User: The target is the PH domain of rat kinesin-like protein KIF1B.

Target sequence: VVSKKGYLHFKEPLSSNWAKHFVVVRRPYVFIYNSDKDPVERGIINLSTAQVEYSEDQQAMLKTPNTFAVCTKHRGVLLQALNDKDMNDWLYAFNPLLA

Starting nanobody, numbered sequentially along the chain: EVQLVESGGGLVQPGGSLRLSCAASGFSFDDFFMYWVRQAPGKGLEWVATILPAMTKTYYVDSVKGRFTISRDNAKKSLYLQMNSLRAEDTAVYYCARIDDGYVEIGSDDPPFDYRGQGTLVTVSS

Here is the predicted structure of the unmutated complex.
């Protein structure tokens, strides 16, 4: 069952750039594609072993609105939603306890 | 203590079959992505196959698609690789591996393997 799908911006490692990826949340997994027309997922997040984090202090200090993080054992991934409503919908899709 | 123990390797003729097993202990096996990787003599590690914990979705390197099947039995804490139609180029030490990272790039030879076993040798020779 797909909880949410759509585009999110991913912070590129070692760069100031963001890359847009098509994201499909089908708990406990998040599937990441280069676009909605790409039949092959490029990445998978296992939500049962990842932490979804949002910090108002960090967001205010870095001035990066609508940003949340997915933290795993070996990496943190910053994601940016389109607006406040979109971010709330994504946070709920990733972890229903956040909404 | 996390342990992964591979078995089932051996000498087989081209076109033959082998079934590799990996017994896991010391961790909650059901929660982890599991991999088979292999290392041919004098070569680097090559990713072979991946299986997801909950969805049983599987991925294979192109050179083994249609010949190899990865599977798992979460009740027995075991990972398997059924290898059919074996070729000389499949000769390698095969390792069962666990990745602790919750973010996995599909098909990458470079994911951090946090644990792997000592390996089991498969030799395909006429």
């Amino acid at each position: 069952v797909v909880s949410k799908k759509g585009y999110l911006h991913f912070k590129e490692p070692l760069s100031s750039n963001w890359a847009k990826h098509f994201v499909v949340v089908r708990r406990p997994y998040v599937f990441i594609y280069n676009s909605d027309k790409d039949p092959v997922e490029r990445g998978i997040i296992n939500l049962s072993t990842a932490q979804v984090e949002y910090s108002e202090d960090q967001q205010a200090m870095l001035k990066t609105p609508n940003t949340f993080a997915v933290c795993t054992k070996h990496r943190g991934v910053l994601l940016q939603a389109l607006n406040d409503k979109d971010m709330n919908d994504w946070l709920y899709a990733f972890n229903p306890l956040l909404a | 203590e996390v342990q992964l123990v591979e078995s089932g390797g051996g000498l087989v003729q081209p076109g033959g079959s082998l079934r590799l097993s990996c017994a896991a202990s010391g961790f909650s096996f059901d929660d982890f992505f599991m991999y088979w990787v292999r290392q041919a003599p004098g070569k680097g590690l090559e990713w072979v196959a991946t299986i997801l914990p909950a969805m049983t979705k599987t991925y294979y390197v192109d050179s083994v698609k249609g010949r190899f099947t990865i599977s798992r039995d979460n009740a027995k804490k075991s990972l398997y690789l059924q290898m059919n139609s074996l070729r000389a180029e499949d000769t390698a030490v095969y390792y069962c591996a666990r990745i602790d990272d919750g973010y996995v790039e599909i098909g990458s030879d470079d994911p951090p393997f946090d644990y792997r076993g000592q390996g089991t040798l498969v030799t395909v020779s006429s």

Model: All structures and binding effects here come from computational prediction, not experiment.

User: What do the binder mutations Leu52Ile in CDR2 and Asp101Tyr in CDR3 do?

Model: Predicted binding is weaker, so the starting design remains the baseline. One mutation shifts a hydrophobic branch and the other replaces an acid with an aromatic ring. Neither design docks reliably, so contacts cannot explain the loss.

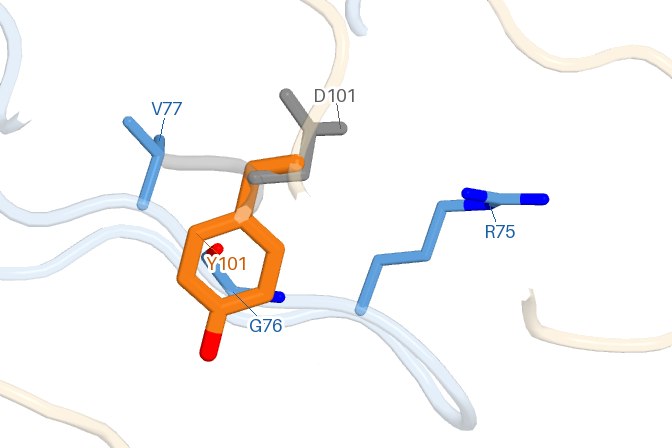
Asp101Tyr near target Arg75, Gly76 and Val77 (blue), with the old side chain (gray) overlaid on the pose of the new one (orange). These views use one predicted model apiece and draw its polar contacts as dashes; the discussion ignores those that don't recur across predictions.

User: What about Tyr103Thr with Ile106Pro?

Model: This candidate scores below the baseline and is dropped. CDR3 loses a ring and a backbone hydrogen-bond donor, though its placement is too uncertain to tell whether either matters.

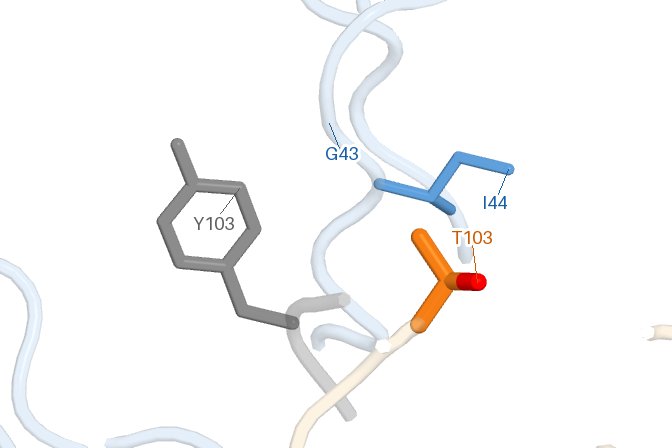
Tyr103Thr near target Gly43 and Ile44, with the old binder overlaid on the new pose.

User: And Asp31Pro in CDR1 with Leu52Ile?

Model: Predicted binding is essentially unchanged, and the baseline stays. Without a dependable pose, this says little about how proline or isoleucine suits the target.

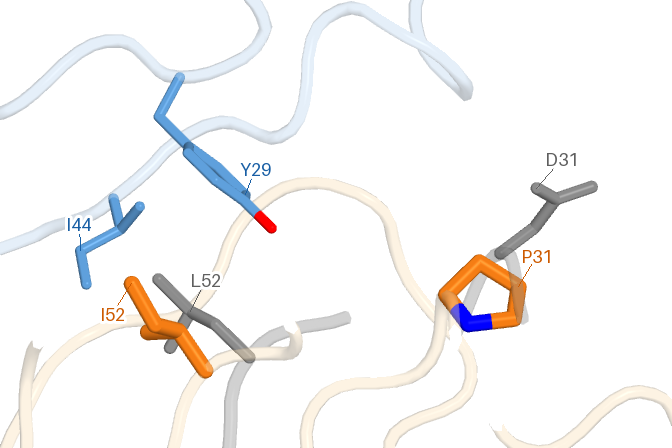
Asp31Pro and Leu52Ile with target Tyr29 and Ile44.

User: How do Phe33Leu and Ile106Thr fare?

Model: The pair underperforms in silico and is not kept. It reduces hydrophobic surface in CDR1 and CDR3, but the binding mode remains unresolved.

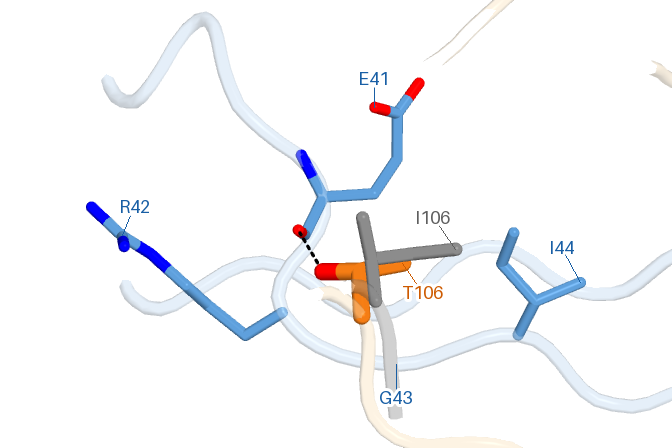
Ile106Thr beside target Glu41, Arg42, Gly43 and Ile44.

User: What happens with Ala54Thr and Met55Glu in CDR2?

Model: The modelled interaction gets stronger, making this the baseline. A well-defined pose appears, in which binder Thr54 hydrogen-bonds through its backbone to Tyr29 on a target strand, while Glu55 makes no lasting contact. Alanine has the same backbone groups, so the pair may help by settling the loop's shape. Neither mutation can be credited alone.

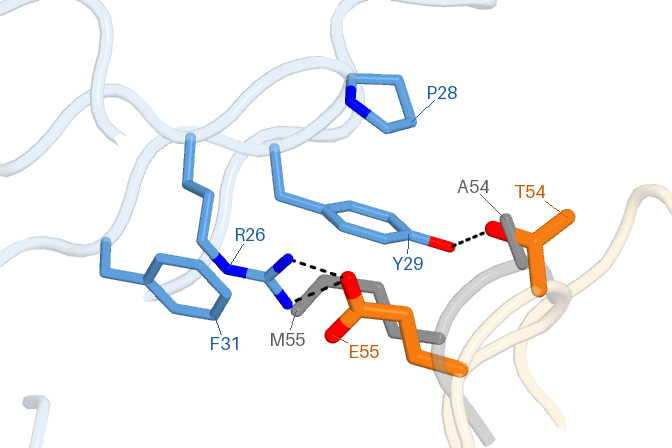
Ala54Thr and Met55Glu with target Arg26, Pro28, Tyr29 and Phe31.

User: From there, what about Tyr59His and Tyr103Met?

Model: They are strongly disfavored by the calculation. In the baseline, CDR2's Tyr59 hydrogen-bonds to target Glu41 and rests against Ile44, while binder Tyr103 covers a largely hydrophobic target patch including Ile32, Ile45 and Val77. The candidate loses its defined pose, perhaps because a smaller ring and a flexible chain cannot fill the tyrosines' places.

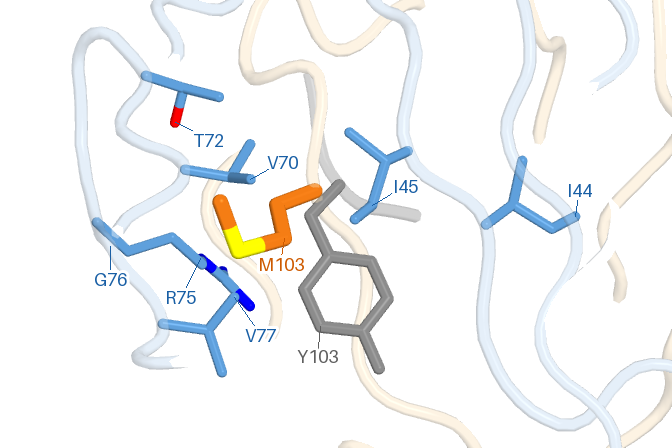
Tyr103Met among target Ile44, Ile45, Arg75 and Val77.

User: And Leu52Val with Asp101Tyr?

Model: Predicted binding is much weaker. Binder Leu52 lies against target Tyr29, Phe31 and Ile44. Binder Asp101 grips a target loop through hydrogen bonds to Thr72 and the backbone of Lys73 and His74, plus a salt bridge to Arg75. Valine's shorter reach or tyrosine's uncharged bulk could explain why docking becomes uncertain.

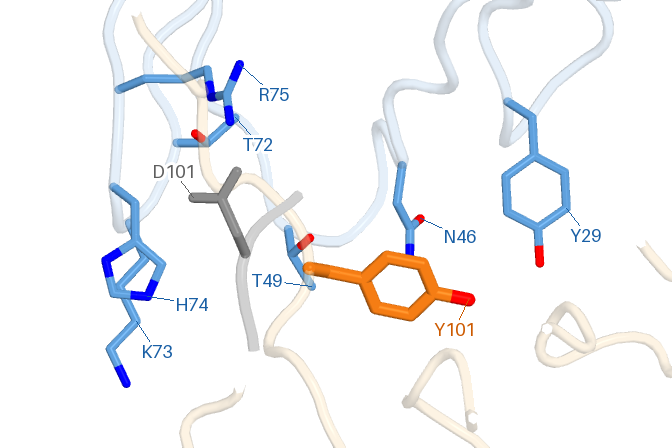
Asp101Tyr overlaid on the baseline pose, near target Thr72, Lys73, His74 and Arg75.

User: What do Leu52Glu and Asp100Glu do?

Model: This candidate scores far below the baseline. Glu52 would bring charge onto the hydrophobic patch that leucine covers, and lengthening binder Asp100 might disturb its salt bridge with target Lys73. Both are inferences, since no reliable pose remains.

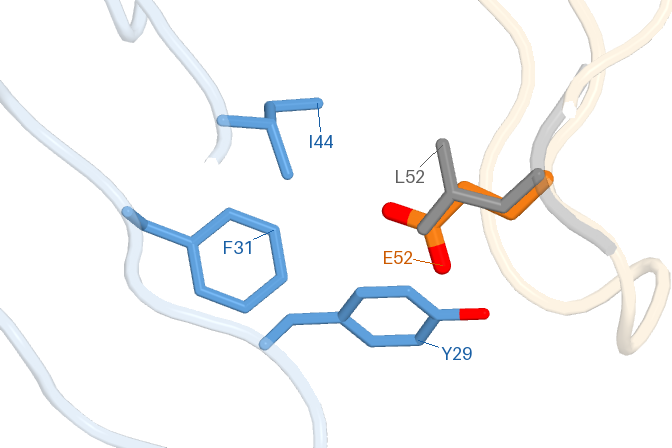
Leu52Glu overlaid on the baseline pose, against target Tyr29, Phe31 and Ile44.

User: How about Tyr103His with Val104Tyr?

Model: The modelled interaction gets much weaker, and the placement becomes unclear. Binder Val104 pairs backbone to backbone with target Ile44, an alignment that a bulky ring might upset. Histidine is also smaller and more polar than Tyr103, probably a poorer match for the target's isoleucines.

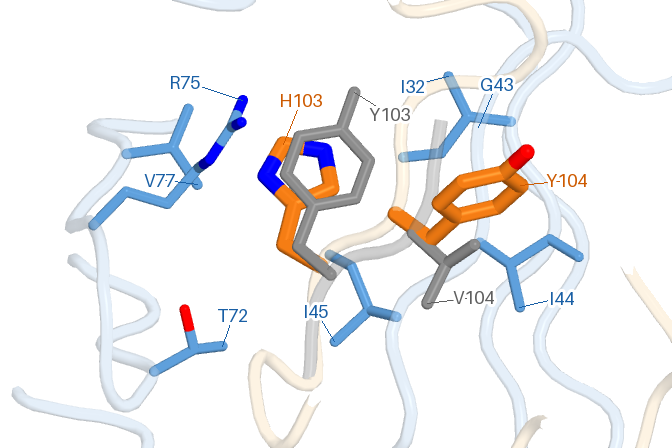
Tyr103His and Val104Tyr with target Ile32, Ile44, Ile45 and Val77.

User: And Glu55Gly with Glu105Met?

Model: They underperform badly in silico, leaving no settled pose. Methionine cannot keep the salt bridge from binder Glu105 to target Arg75. Binder Glu55 has no stable contact to lose, but glycine may loosen CDR2.

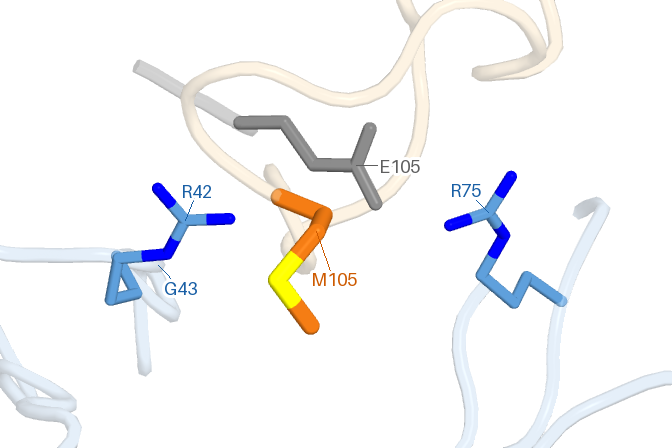
Glu105Met near target Arg42, Gly43 and Arg75.

User: What comes of Lys57His and Asp101Leu?

Model: The calculation heavily disfavors them. CDR2's Lys57 lies on target Phe31 and forms a salt bridge with Glu41. Histidine is shorter and mostly neutral, and leucine cannot reproduce the side-chain hydrogen bonds of binder Asp101. Either might be why the candidate fails to dock convincingly.

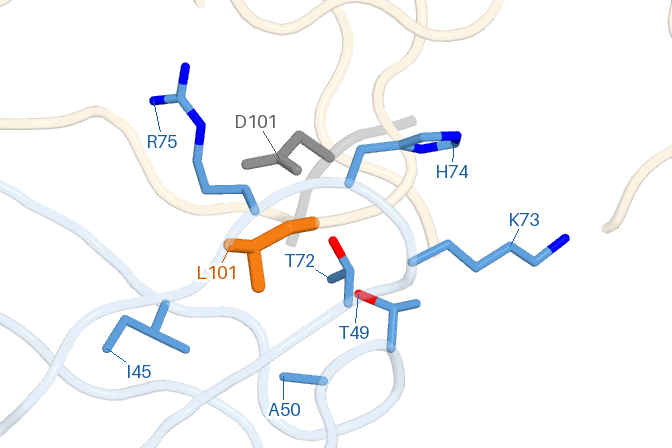
Asp101Leu beside target Thr72, Lys73, His74 and Arg75.

User: What about Leu52Gly and Val104Leu?

Model: Predicted binding is far weaker, so the baseline still carries only Ala54Thr and Met55Glu. Glycine removes the side chain covering target Tyr29, Phe31 and Ile44, while leucine adds bulk beside the backbone pairing. The new pose is uncertain, and the two effects cannot be separated.

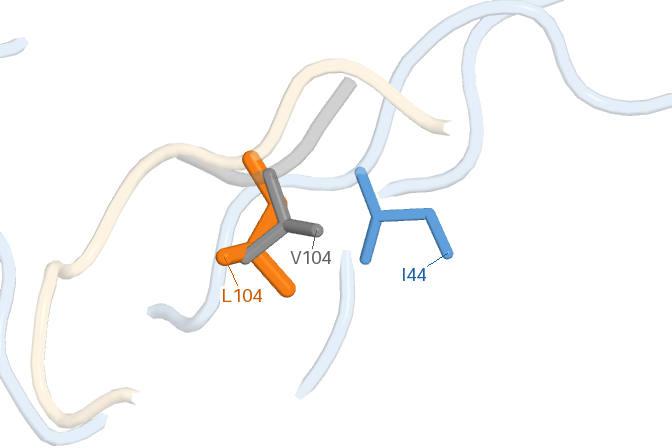
Val104Leu next to target Ile44.

User: And Ile99Ser with Phe113Leu in CDR3?

Model: This candidate scores far above the baseline and replaces it. Neither position steadily touches the target before or after, so the smaller side chains may act by reshaping CDR3.

Elsewhere, binder Asp31 gains a backbone hydrogen bond to target Asn46 and contact with Thr49. Binder Asp100 trades its packing and salt bridge with target Lys73 for a backbone hydrogen bond to His74, and binder Tyr103 leaves target Gly43. These shifts do not reveal which mutation matters more.

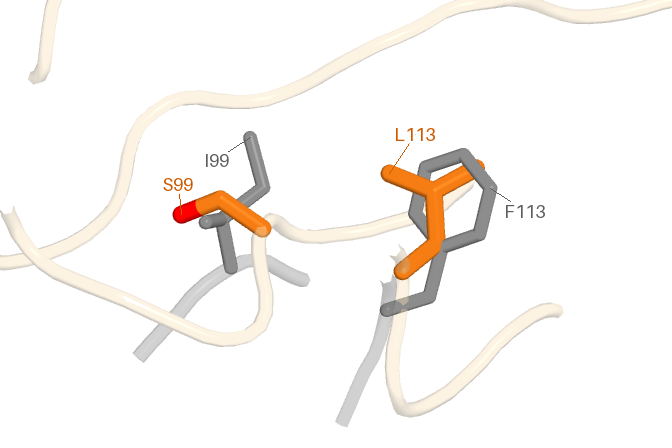
Ile99Ser and Phe113Leu, with no target residue near enough to draw.

User: What do Asp31Glu and Glu105Asp do?

Model: The candidate scores about level with the baseline and is not adopted. Binder Glu31 keeps the backbone bond to target Asn46 but loses Thr49. Binder Glu105 now only grazes target Arg42 and Gly43, whereas Asp105 forms a salt bridge with Arg75. Binder Tyr59 also picks up target Val40. The gains and losses may cancel.

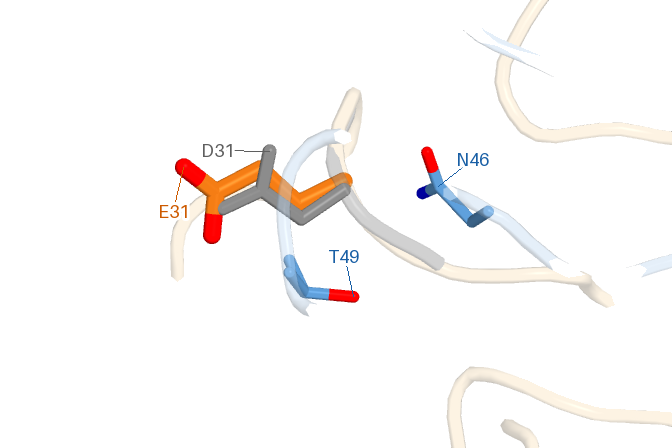
Asp31Glu with target Asn46 and Thr49.

User: How do Lys57Phe and Gly102Tyr fare?

Model: The modelled interaction weakens sharply, and the pose is no longer dependable. Phenylalanine cannot form the salt bridge to target Glu41. Binder Gly102 pairs with the backbone of target Asn46, where there may be little room for a ring.

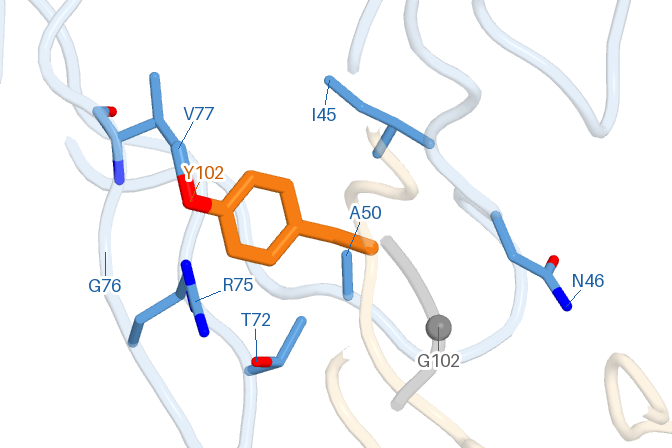
Gly102Tyr among target Ile45, Asn46, Thr72 and Arg75.

User: What about Thr54Val with Val104Leu?

Model: They score well below the baseline, a large loss. Both residues keep their backbone bonds and add packing, Val54 on target Tyr29 and Leu104 on target Ile44. However, valine lacks the hydroxyl that gives Thr54 another hydrogen bond to Tyr29 in this baseline. Binder Asp31 also loses target Thr49, while binder Asp100 returns to target Lys73 and bonds to His74 by its side chain instead of its backbone. Added packing apparently does not compensate.

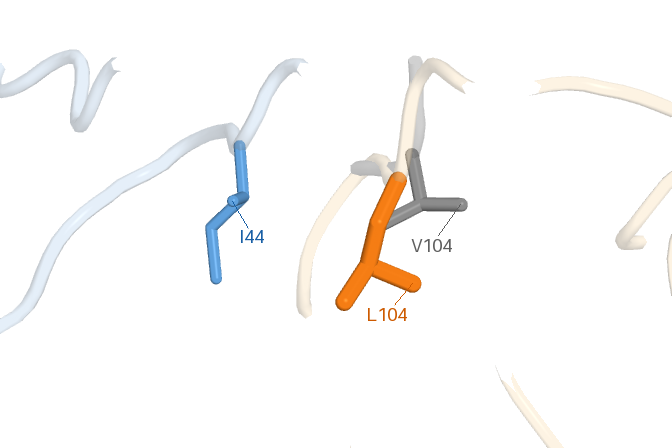
Val104Leu beside target Ile44.

User: And Thr56Ile with Lys57Trp?

Model: Predicted binding is much weaker, and the baseline stands. Binder position 56 loses its faint touch on target Tyr29, and Trp57 lies against target Arg26 and Phe31 without the Glu41 salt bridge. Binder Asp100 and Glu105 gain salt bridges, but Asp31 and Thr54 lose their backbone bonds to the target, suggesting that the bulkier residues shift the interface.

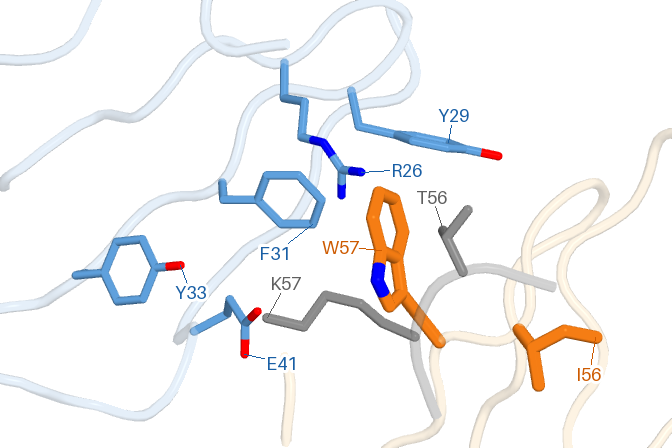
Thr56Ile and Lys57Trp with target Arg26, Tyr29, Phe31 and Glu41.

User: Which design comes out best overall?

Model: The one carrying Ala54Thr, Met55Glu, Ile99Ser and Phe113Leu, which far outperforms the start in silico and has a confidently modelled interface.

Its sequence: EVQLVESGGGLVQPGGSLRLSCAASGFSFDDFFMYWVRQAPGKGLEWVATILPTETKTYYVDSVKGRFTISRDNAKKSLYLQMNSLRAEDTAVYYCARSDDGYVEIGSDDPPLDYRGQGTLVTVSS

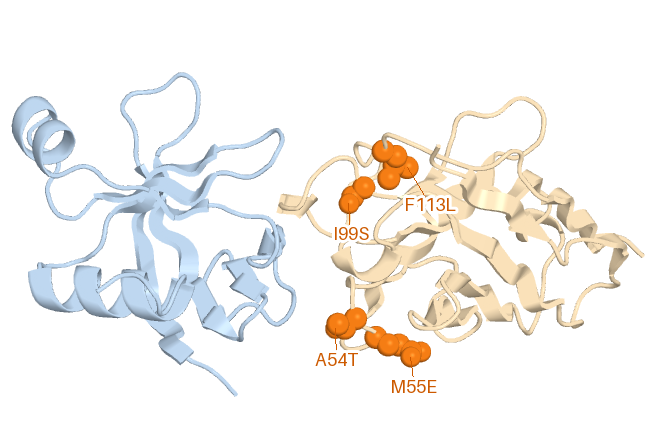
The whole complex, with the target pale blue, the binder pale orange and the mutated side chains as orange spheres.

User: What does this target want from a binder?

Model: The predictions favor a CDR3 running along a target strand, with binder Gly102, Val104 and Ile106 pairing with the backbone of target Asn46, Ile44 and Arg42. Alongside, they favor a short acid at binder position 101 for the target loop from Thr72 to Arg75, and tyrosine at 103 for the hydrophobic patch.

In CDR2, they favor hydrophobic Leu52 against target Tyr29, Phe31 and Ile44, the Thr54 hydroxyl for Tyr29, and positive Lys57 and hydrogen-bonding Tyr59 for target Glu41. CDR1's Asp31 and Phe33 add contacts around target Asn46. Away from direct contact, binder Glu55, Ser99 and Leu113 belong to the favored pairs.

Because mutations come in pairs, each preference is an inference. The calculations argue against shrinking or charging binder Leu52, removing the charge at 57 or 101, replacing the interface tyrosines, or adding bulk at 102 and 104.